Designing a minibinder for the ribonuclease P protein component

The target is the ribonuclease P protein component from the Bacteroidota/Chlorobiota group: MFPTKRKNIELILVKYKLETIKRKKEFELLFQQGKRFYRDNISAVVLPKSQSELEAEKFLVRYAVQVSRKVTKKAVVRNRIKRLLRESIRKLAKEDMNEKLFIFKYIFLNWSSAPKRPCEIHLADVFPFAHSVLEDAYSFFSKNLARGEN

The starting minibinder: GLEAELAGVEASFAAYQKEMSKKFAGIYKLYDEDGMDSEENDAILERGFKLSPVYEKVADPIEARIRALKKAIQ

Backbone model:
């Protein structure tokens, strides 16, 4: 990759910003008005951008991750799974979903499955579920826009 | 008629939304906006996550009815 060409690609990718959800009001809105999606090991609560937000904040999505306490009592394991969930969201934004992820305003991921070998959980054990559940969310919001809003 | 029914459904839904907003605000009262990964924040988020489907189960059918009534009036 040539430096100039690489700079342009990286500048385009860097325009997309992932931030954490920090404010009480953001969580209140997300959990009250967001839509829920489920895959075997993961749940998502997702709020899409409004029409004005698609224009004003088109390069920003905020997220949070959670591991259910029933998964394990060991904080080190829960923290490892949270890191893998955050890494999954970063990968989706950069590679697998790219601009599709940025129709969302807020993403919340909750991991709810106890792994067989908790200390050996890796990205490959988490990423496919994060990918699938957020593709489901994308499909739902894109379909609702196309299907009945003309 | 349909307009009176819509107005009644909308008023009831607004009252429910207000009541649930108070419950969500109560859950997040102690959320530490500077402490992302604390055990206390995790517990608060889990409470909100568990309340969310309770709200959604009530709200989704009401919202669908409001949309249907508005369409029927137009």
């Amino acid at each position: 990759m040539f430096p100039t060409k690489r700079k342009n690609i990286e500048l385009i990718l860097v325009k997309y910003k992932l931030e954490t959800i920090k404010r009480k009001k953001e969580f209140e809105l997300l959990f009250q008005q967001g839509k829920r999606f489920y895959r075997d090991n993961i749940s998502a609560v997702v709020l899409p951008k409004s029409q004005s937000e698609l224009e004003a904040e088109k390069f920003l999505v905020r997220y949070a991750v959670q591991v259910s306490r029933k998964v394990t009592k060991k904080a080190v394991v829960r923290n490892r799974i949270k890191r893998l969930l955050r890494e999954s969201i970063r990968k989706l934004a950069k590679e697998d979903m790219n601009e599709k992820l940025f129709i969302f305003k807020y993403i919340f991921l909750n991991w709810s499955s106890a792994p067989k070998r908790p200390c050996e959980i890796h990205l490959a054990d988490v990423f496919p579920f994060a990918h699938s559940v957020l593709e489901d969310a994308y499909s739902f919001f894109s379909k609702n826009l196309a299907r009945g809003e003309n | 008629g349909l307009e009176a029914e819509l107005a009644g459904v909308e008023a009831s839904f607004a009252a429910y939304q207000k009541e649930m907003s108070k419950k969500f605000a109560g859950i997040y009262k102690l959320y530490d906006e500077d402490g992302m990964d604390s055990e206390e924040n995790d517990a608060i988020l889990e409470r909100g996550f568990k309340l969310s489907p309770v709200y959604e189960k009530v709200a989704d059918p009401i919202e669908a009815r409001i949309r249907a009534l508005k369409k029927a009036i137009q």

All structures and binding effects here come from computation, not measurement.

1. In the binder, Glu33 forms a salt bridge with target Arg23 and hydrogen-bonds to the backbone of target Lys24, while Leu45 rests on target Phe27 and Phe108. What do Glu33Asn and Leu45Ala do? Prediction: The pair is computed to be strongly unfavorable, and the starting design remains the baseline. No reliable binding arrangement emerges. Losing a charge pair, losing hydrophobic bulk, or both could be responsible.

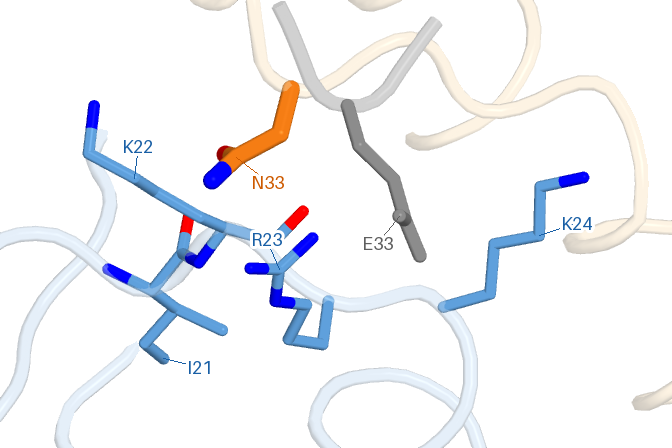
Glu33Asn, overlaid on the earlier pose near target Arg23 and Lys24, with the old side chain gray, the new one orange and target residues blue. Only one of the repeated predictions is pictured each time, with dashes for its possible hydrogen bonds; the description keeps to bonds found in a majority of the models.

2. Binder Tyr31 lies against target Lys24 and Phe27, and binder Glu46 grazes target Gln66, Ser68 and Arg69. How do Tyr31Phe and Glu46Val fare? Prediction: Together they are computed to be unfavorable. Phe31 keeps both contacts and Val46 meets target Gln66, but binder Met36 leaves target Thr20. Removing an acid near the target's arginine may contribute.

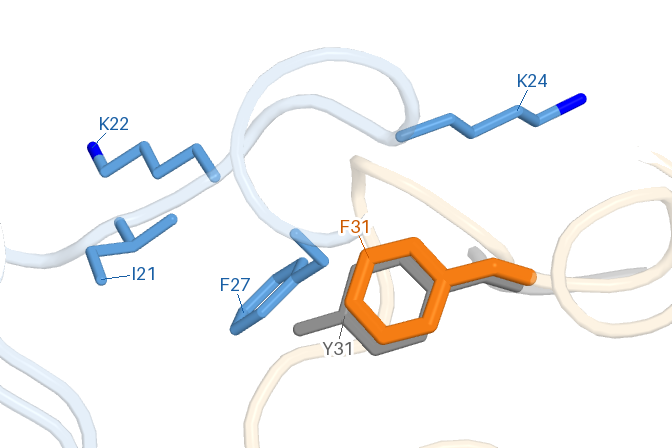
Tyr31Phe beside target Lys24 and Phe27.

3. What if binder Glu46, at the edge of that same patch, and binder Glu56, which lies on target Arg36, turn aromatic through Glu46Trp and Glu56Tyr? Prediction: This variant is computed to be unfavorable. Trp46 reaches target Gln66 and Ser68, and Tyr56 adds a hydrogen bond to the backbone of target Gly34. The added contacts perhaps fail to repay the loss of two acids facing a basic surface.

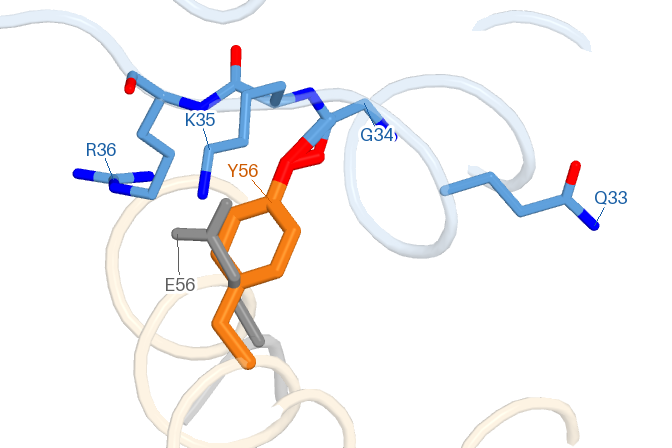
Glu56Tyr near target Gly34 and Arg36.

4. Binder Tyr28 nestles among target Lys24, Phe27, Glu28 and Phe31, while binder Gly48 only brushes target Phe31. What follows from Tyr28Val and Gly48Gln? Prediction: The computed effect is strongly unfavorable, with no dependable pose. Valine may be too short to cover the aromatic patch, or glutamine may crowd it.

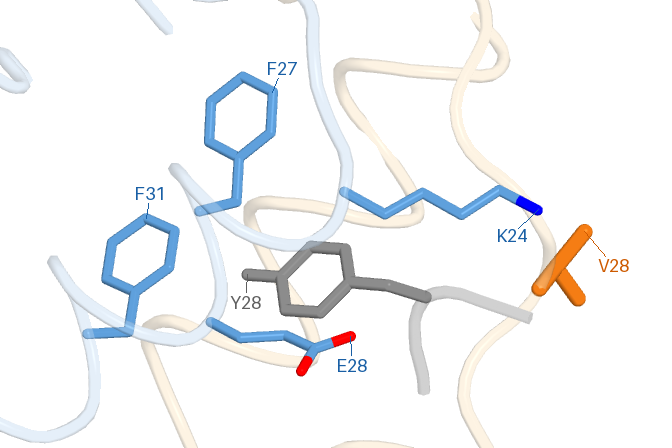
Tyr28Val, overlaid on the earlier pose, with target Lys24, Phe27, Glu28 and Phe31.

5. Binder Glu33 holds target Arg23 and Lys24, and binder Glu56 touches target Arg36. What about Glu33Asp with Glu56Gln? Prediction: These mutations are computed to be unfavorable. Asp33 keeps the salt bridge but loses Lys24, as does binder Lys29, and Gln56 merely skims target Gly34. Reach at 33 and charge at 56 may both matter.

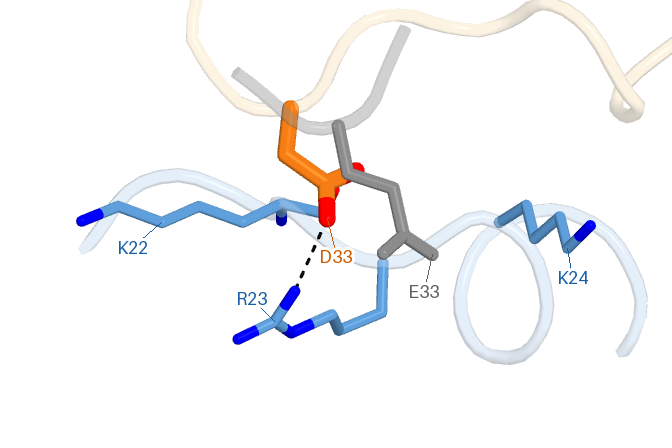
Glu33Asp near target Arg23 and Lys24.

6. Binder Phe24 covers target Glu28, Phe31 and Gln32, and binder Leu45 meets target Phe27 and Phe108. How does the complex respond to Phe24Asp and Leu45Phe? Prediction: Strongly unfavorable is the computed result, and the binder finds no trustworthy placement. Aspartate would bring a charge beside an acid and an aromatic ring, while phenylalanine may overfill leucine's space.

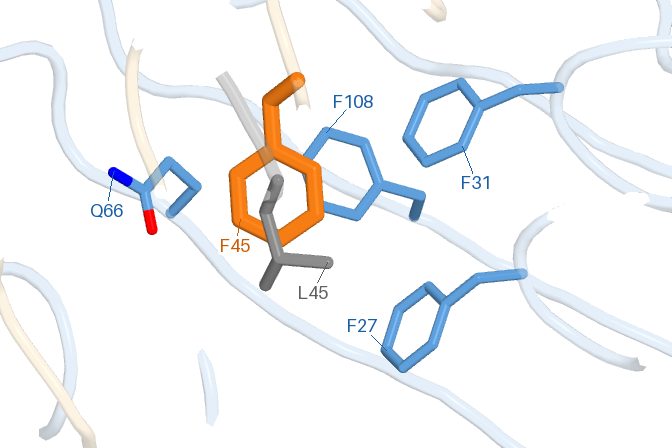
Leu45Phe with target Phe27, Phe31 and Phe108.

7. Binder Met36 touches target Thr20, and binder Pro53 touches target Arg36. What comes of Met36Glu and Pro53Glu? Prediction: The combination is computed to be favorable, and both mutations enter the baseline. Glu36 forms a salt bridge with target Lys22, while Glu53 stays on target Arg36 and hydrogen-bonds to target Tyr38. Acids plausibly suit these basic surroundings, and replacing proline may also steady the binder's second helix.

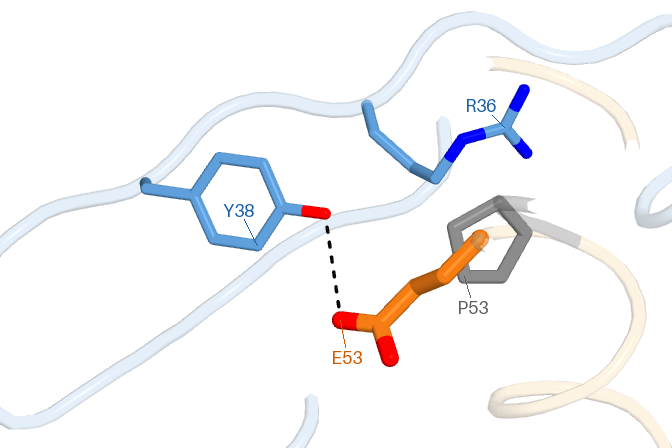
Pro53Glu with target Arg36 and Tyr38.

8. In this baseline, binder Tyr28 contacts target Phe27, Glu28 and Phe31, and binder Asp37 pairs with target Arg86. What is the effect of Tyr28Gln and Asp37Trp? Prediction: They are computed to be strongly unfavorable, leaving no convincing pose. A polar amide probably suits the phenylalanines poorly, and tryptophan cannot make the salt bridge.

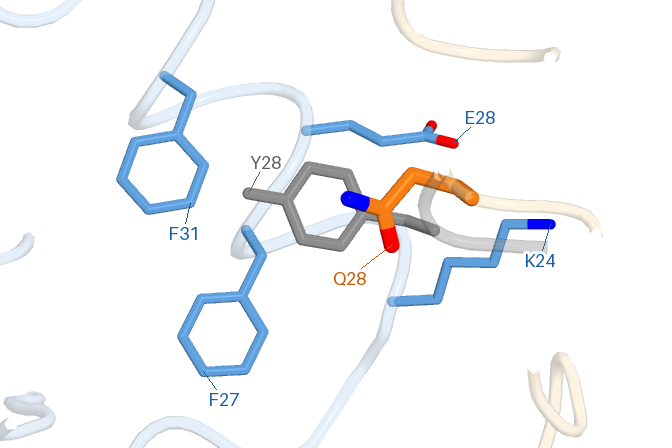
Tyr28Gln among target Phe27, Glu28 and Phe31.

9. Binder Phe24 sits on target Phe31 and Gln32, with binder Asp37 still paired to target Arg86. Where do Phe24Arg and Asp37Glu lead? Prediction: The outcome is computed to be unfavorable. Glu37 preserves the pairing, but Arg24 trades target Phe31 for Glu28, and binder Asp60 loses its bridge to target Lys35. The missing ring-to-ring contact is a plausible cost.

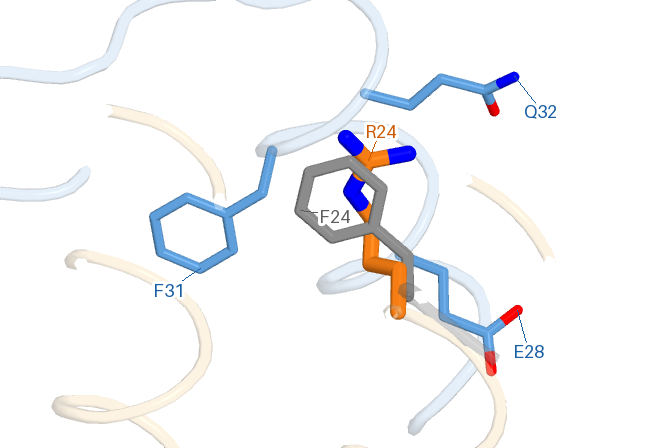
Phe24Arg near target Glu28, Phe31 and Gln32.

10. Binder Ala25 hardly reaches target Glu28, while binder Tyr31 leans on target Phe27. What happens with Ala25Ile and Tyr31Asp? Prediction: This pair is computed to be strongly unfavorable. Ile25 only grazes target Lys24, Asp31 has no lasting contact, and binder Tyr28 slips off target Glu28 and Phe31. The ring at binder position 31 may help seat the neighboring residues.

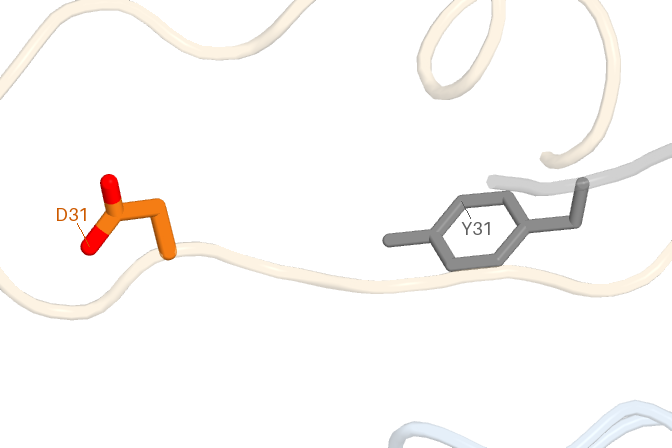
Tyr31Asp, with the old binder overlaid on the new pose and no target residue close enough to draw.

11. Binder Phe49 spans target Phe31, Ser43, Val45, Phe108 and Asn110, and binder Tyr55 rests on target Gln32. How do Phe49Asn and Tyr55Lys compare with the baseline? Prediction: They are computed to be favorable and are carried forward. Asn49 still touches both target phenylalanines and hydrogen-bonds to target Arg36. Lys55 bonds to the backbone of target Gln32, and binder Glu56 to target Tyr38. These polar contacts may outweigh the lost packing.

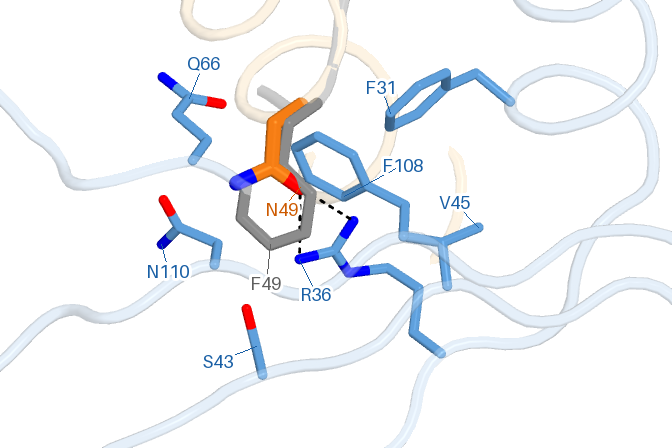
Phe49Asn with target Phe31, Arg36, Val45 and Phe108.

12. Binder Glu33 bridges to target Arg23 and bonds to target Lys24, while binder Glu46 lightly touches target Gln66, Ser68 and Arg69. What do Glu33Lys and Glu46Met bring? Prediction: Their computed effect is strongly unfavorable. Met46 lies against target Arg69, but Lys33 gives up both partners, and binder Glu36 and Glu53 lose salt bridges. Repulsion between Lys33 and the target's basic loop is a likely factor.

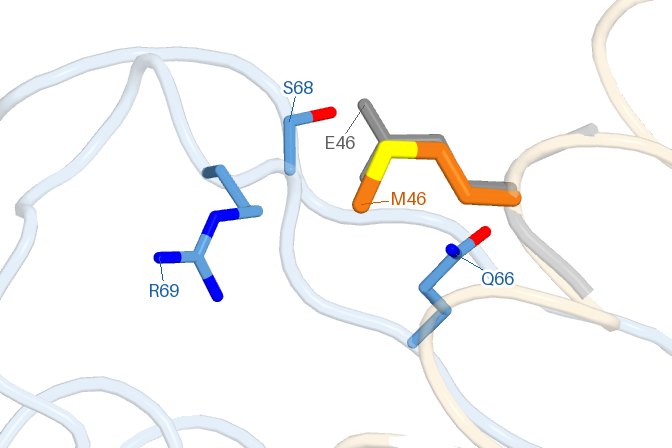
Glu46Met near target Gln66, Ser68 and Arg69.

13. Binder Phe24 contacts target Phe31 and Gln32, and binder Glu46 skirts target Gln66 and Arg69. What results from Phe24Trp and Glu46Gln? Prediction: The variant is computed to be strongly unfavorable. Trp24 keeps the same partners and Gln46 packs more closely, yet binder Gln17, Lys29 and Glu36 lose hydrogen bonds. The larger ring may shift the first helix, though the contacts do not fully explain so large a drop.

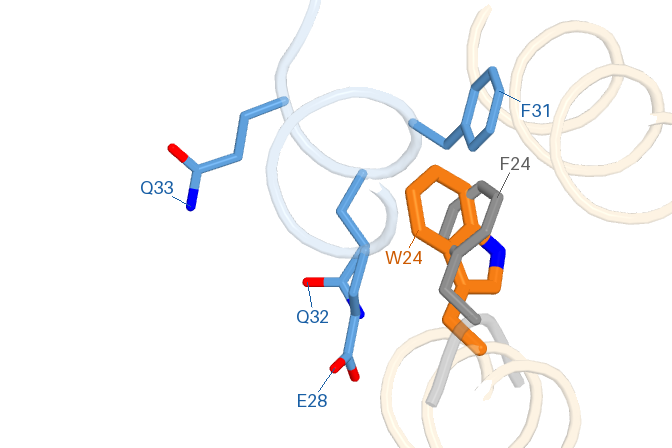
Phe24Trp beside target Phe31 and Gln32.

14. Binder Tyr28 lies on target Phe27, Glu28 and Phe31, and binder Asn49 meets target Phe31, Phe108 and Arg36. What about Tyr28Leu with Asn49Phe? Prediction: The change is computed to be roughly neutral and is not kept. Leu28 loses target Phe31, while Phe49 regains target Ser43, Val45 and Asn110. Gains and losses may cancel.

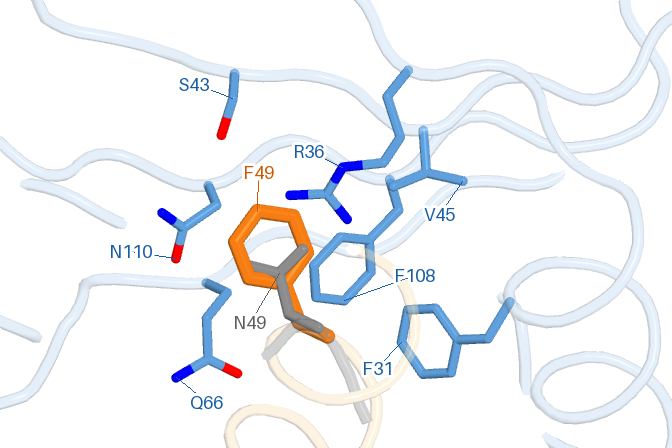
Asn49Phe with target Phe31, Ser43, Val45 and Asn110.

15. Binder Asn49 hydrogen-bonds to target Arg36, and binder Glu53 now forms a salt bridge with it. What if Asn49Phe and Glu53Pro restore both starting residues? Prediction: The double reversal is computed to be strongly unfavorable. Phe49 packs broadly, but Pro53 makes no salt bridge, and binder Glu56 loses its bond to target Tyr38. Since Phe49 is tolerated in variant 14, suspicion falls on proline, which can distort a helix.

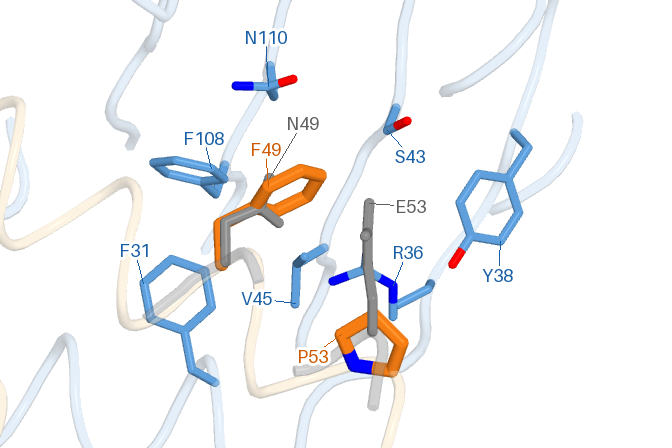
Asn49Phe and Glu53Pro near target Phe31, Arg36 and Tyr38.

16. Binder Glu46 borders target Gln66, Ser68 and Arg69, and binder Glu56 engages target Arg36 and Tyr38. How do Glu46Gln and Glu56Arg perform? Prediction: Unfavorable is the computed verdict. Gln46 touches target Gln66, while Arg56 stays against target Arg36 but loses Tyr38. Two fewer acids and adjacent arginines probably weaken the charge match.

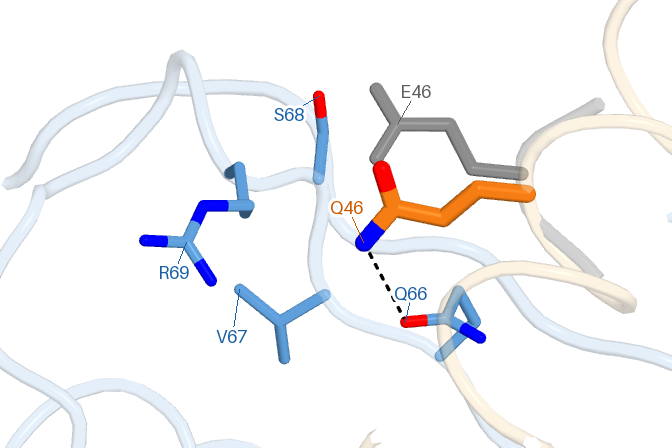
Glu46Gln near target Gln66, Ser68 and Arg69.

17. Binder Asp42 pairs with target Lys82 and makes a backbone hydrogen bond with target Gln66, while binder Glu53 pairs with target Arg36. What do Asp42Ser and Glu53Lys change? Prediction: They are computed to make little difference, and the baseline stands. Ser42 keeps the Gln66 bond and hydrogen-bonds to Lys82, and Lys53 still lies along Arg36. Neither salt bridge appears essential.

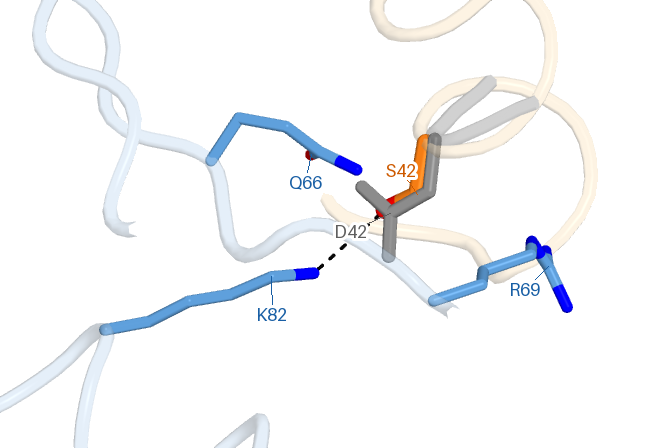
Asp42Ser with target Gln66 and Lys82.

18. Binder Tyr28 covers target Phe27, Glu28 and Phe31, with binder Asn49 on target Phe31, Phe108 and Arg36. How do Tyr28Met and Asn49Phe do? Prediction: This pairing is computed to be about neutral and is set aside. Met28 retains all of tyrosine's partners, and Phe49 again spreads across the target's strands. A flexible hydrophobic chain seems able to stand in for the tyrosine ring.

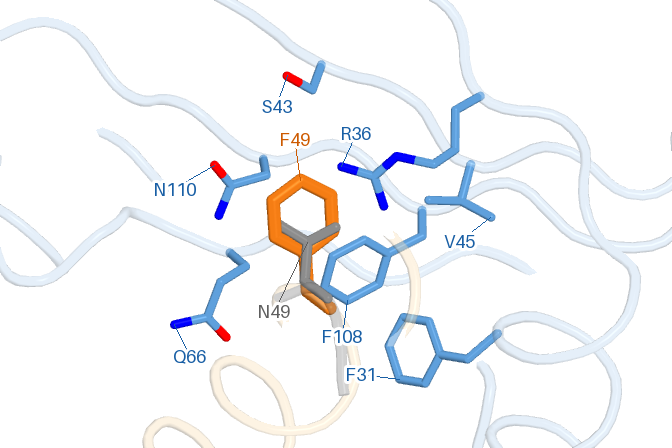
Asn49Phe with target Phe31, Arg36, Val45 and Phe108.

19. Binder Tyr28 has those same partners, and binder Lys55 touches target Gln32 and bonds to its backbone. What follows from Tyr28Met and Lys55Tyr? Prediction: The mutations are computed to be favorable and become the baseline. Met28 holds the patch and Tyr55 rests on target Gln32. Binder Ser21 regains a hydrogen bond to that glutamine, and binder Leu45 reaches target Phe31. Snugger packing may explain the gain, though neither mutation can be credited alone.

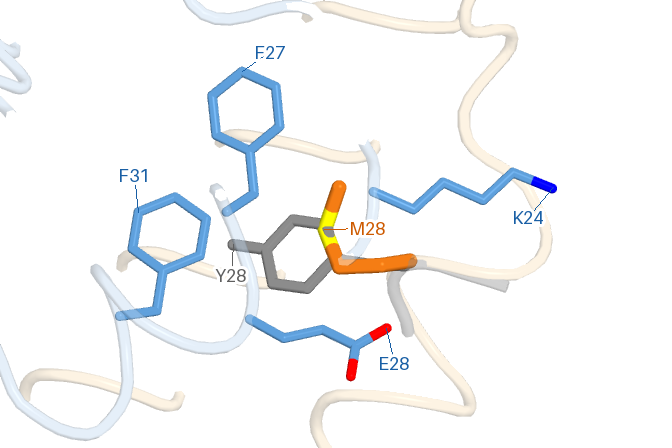
Tyr28Met among target Phe27, Glu28 and Phe31.

Variant 19 is the best design overall. It differs from the start by Tyr28Met, Met36Glu, Phe49Asn and Pro53Glu, and is computed to be far more favorable, with a confidently modelled interface.

Its sequence: GLEAELAGVEASFAAYQKEMSKKFAGIMKLYDEDGEDSEENDAILERGNKLSEVYEKVADPIEARIRALKKAIQ

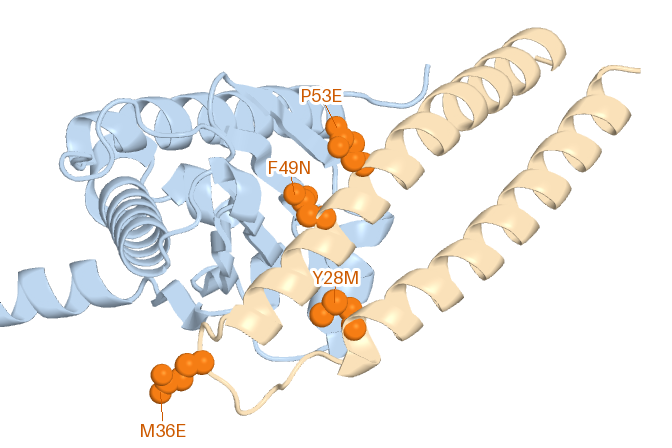
The final complex, with the target pale blue, the binder pale orange and side chains that differ from the start as orange spheres.

What does this target want from a binder? The predictions favor a hydrophobic center over target Phe27, Phe31 and Phe108, supplied by binder Phe24, Met28, Tyr31 and Leu45. Binder position 28 also accepts tyrosine or leucine. Position 49 accepts phenylalanine, but the best design uses asparagine, which bonds to target Arg36, alongside Tyr55 on target Gln32.

Around that center, the predictions favor acids facing the basic surface: binder Glu33 at target Arg23, Asp37 at Arg86, Glu46 near Arg69 and Glu56 at Arg36. Binder Glu39 and Asp60 add salt bridges but are never varied, while positions 42 and 53 tolerate losing their acids.

Because mutations come in pairs, individual blame is uncertain. Still, the predictions argue against charged or larger residues at binder position 24, short or polar ones at 28, aspartate at 31, resizing Leu45, proline at 53, and replacing the glutamates at 33, 46 and 56.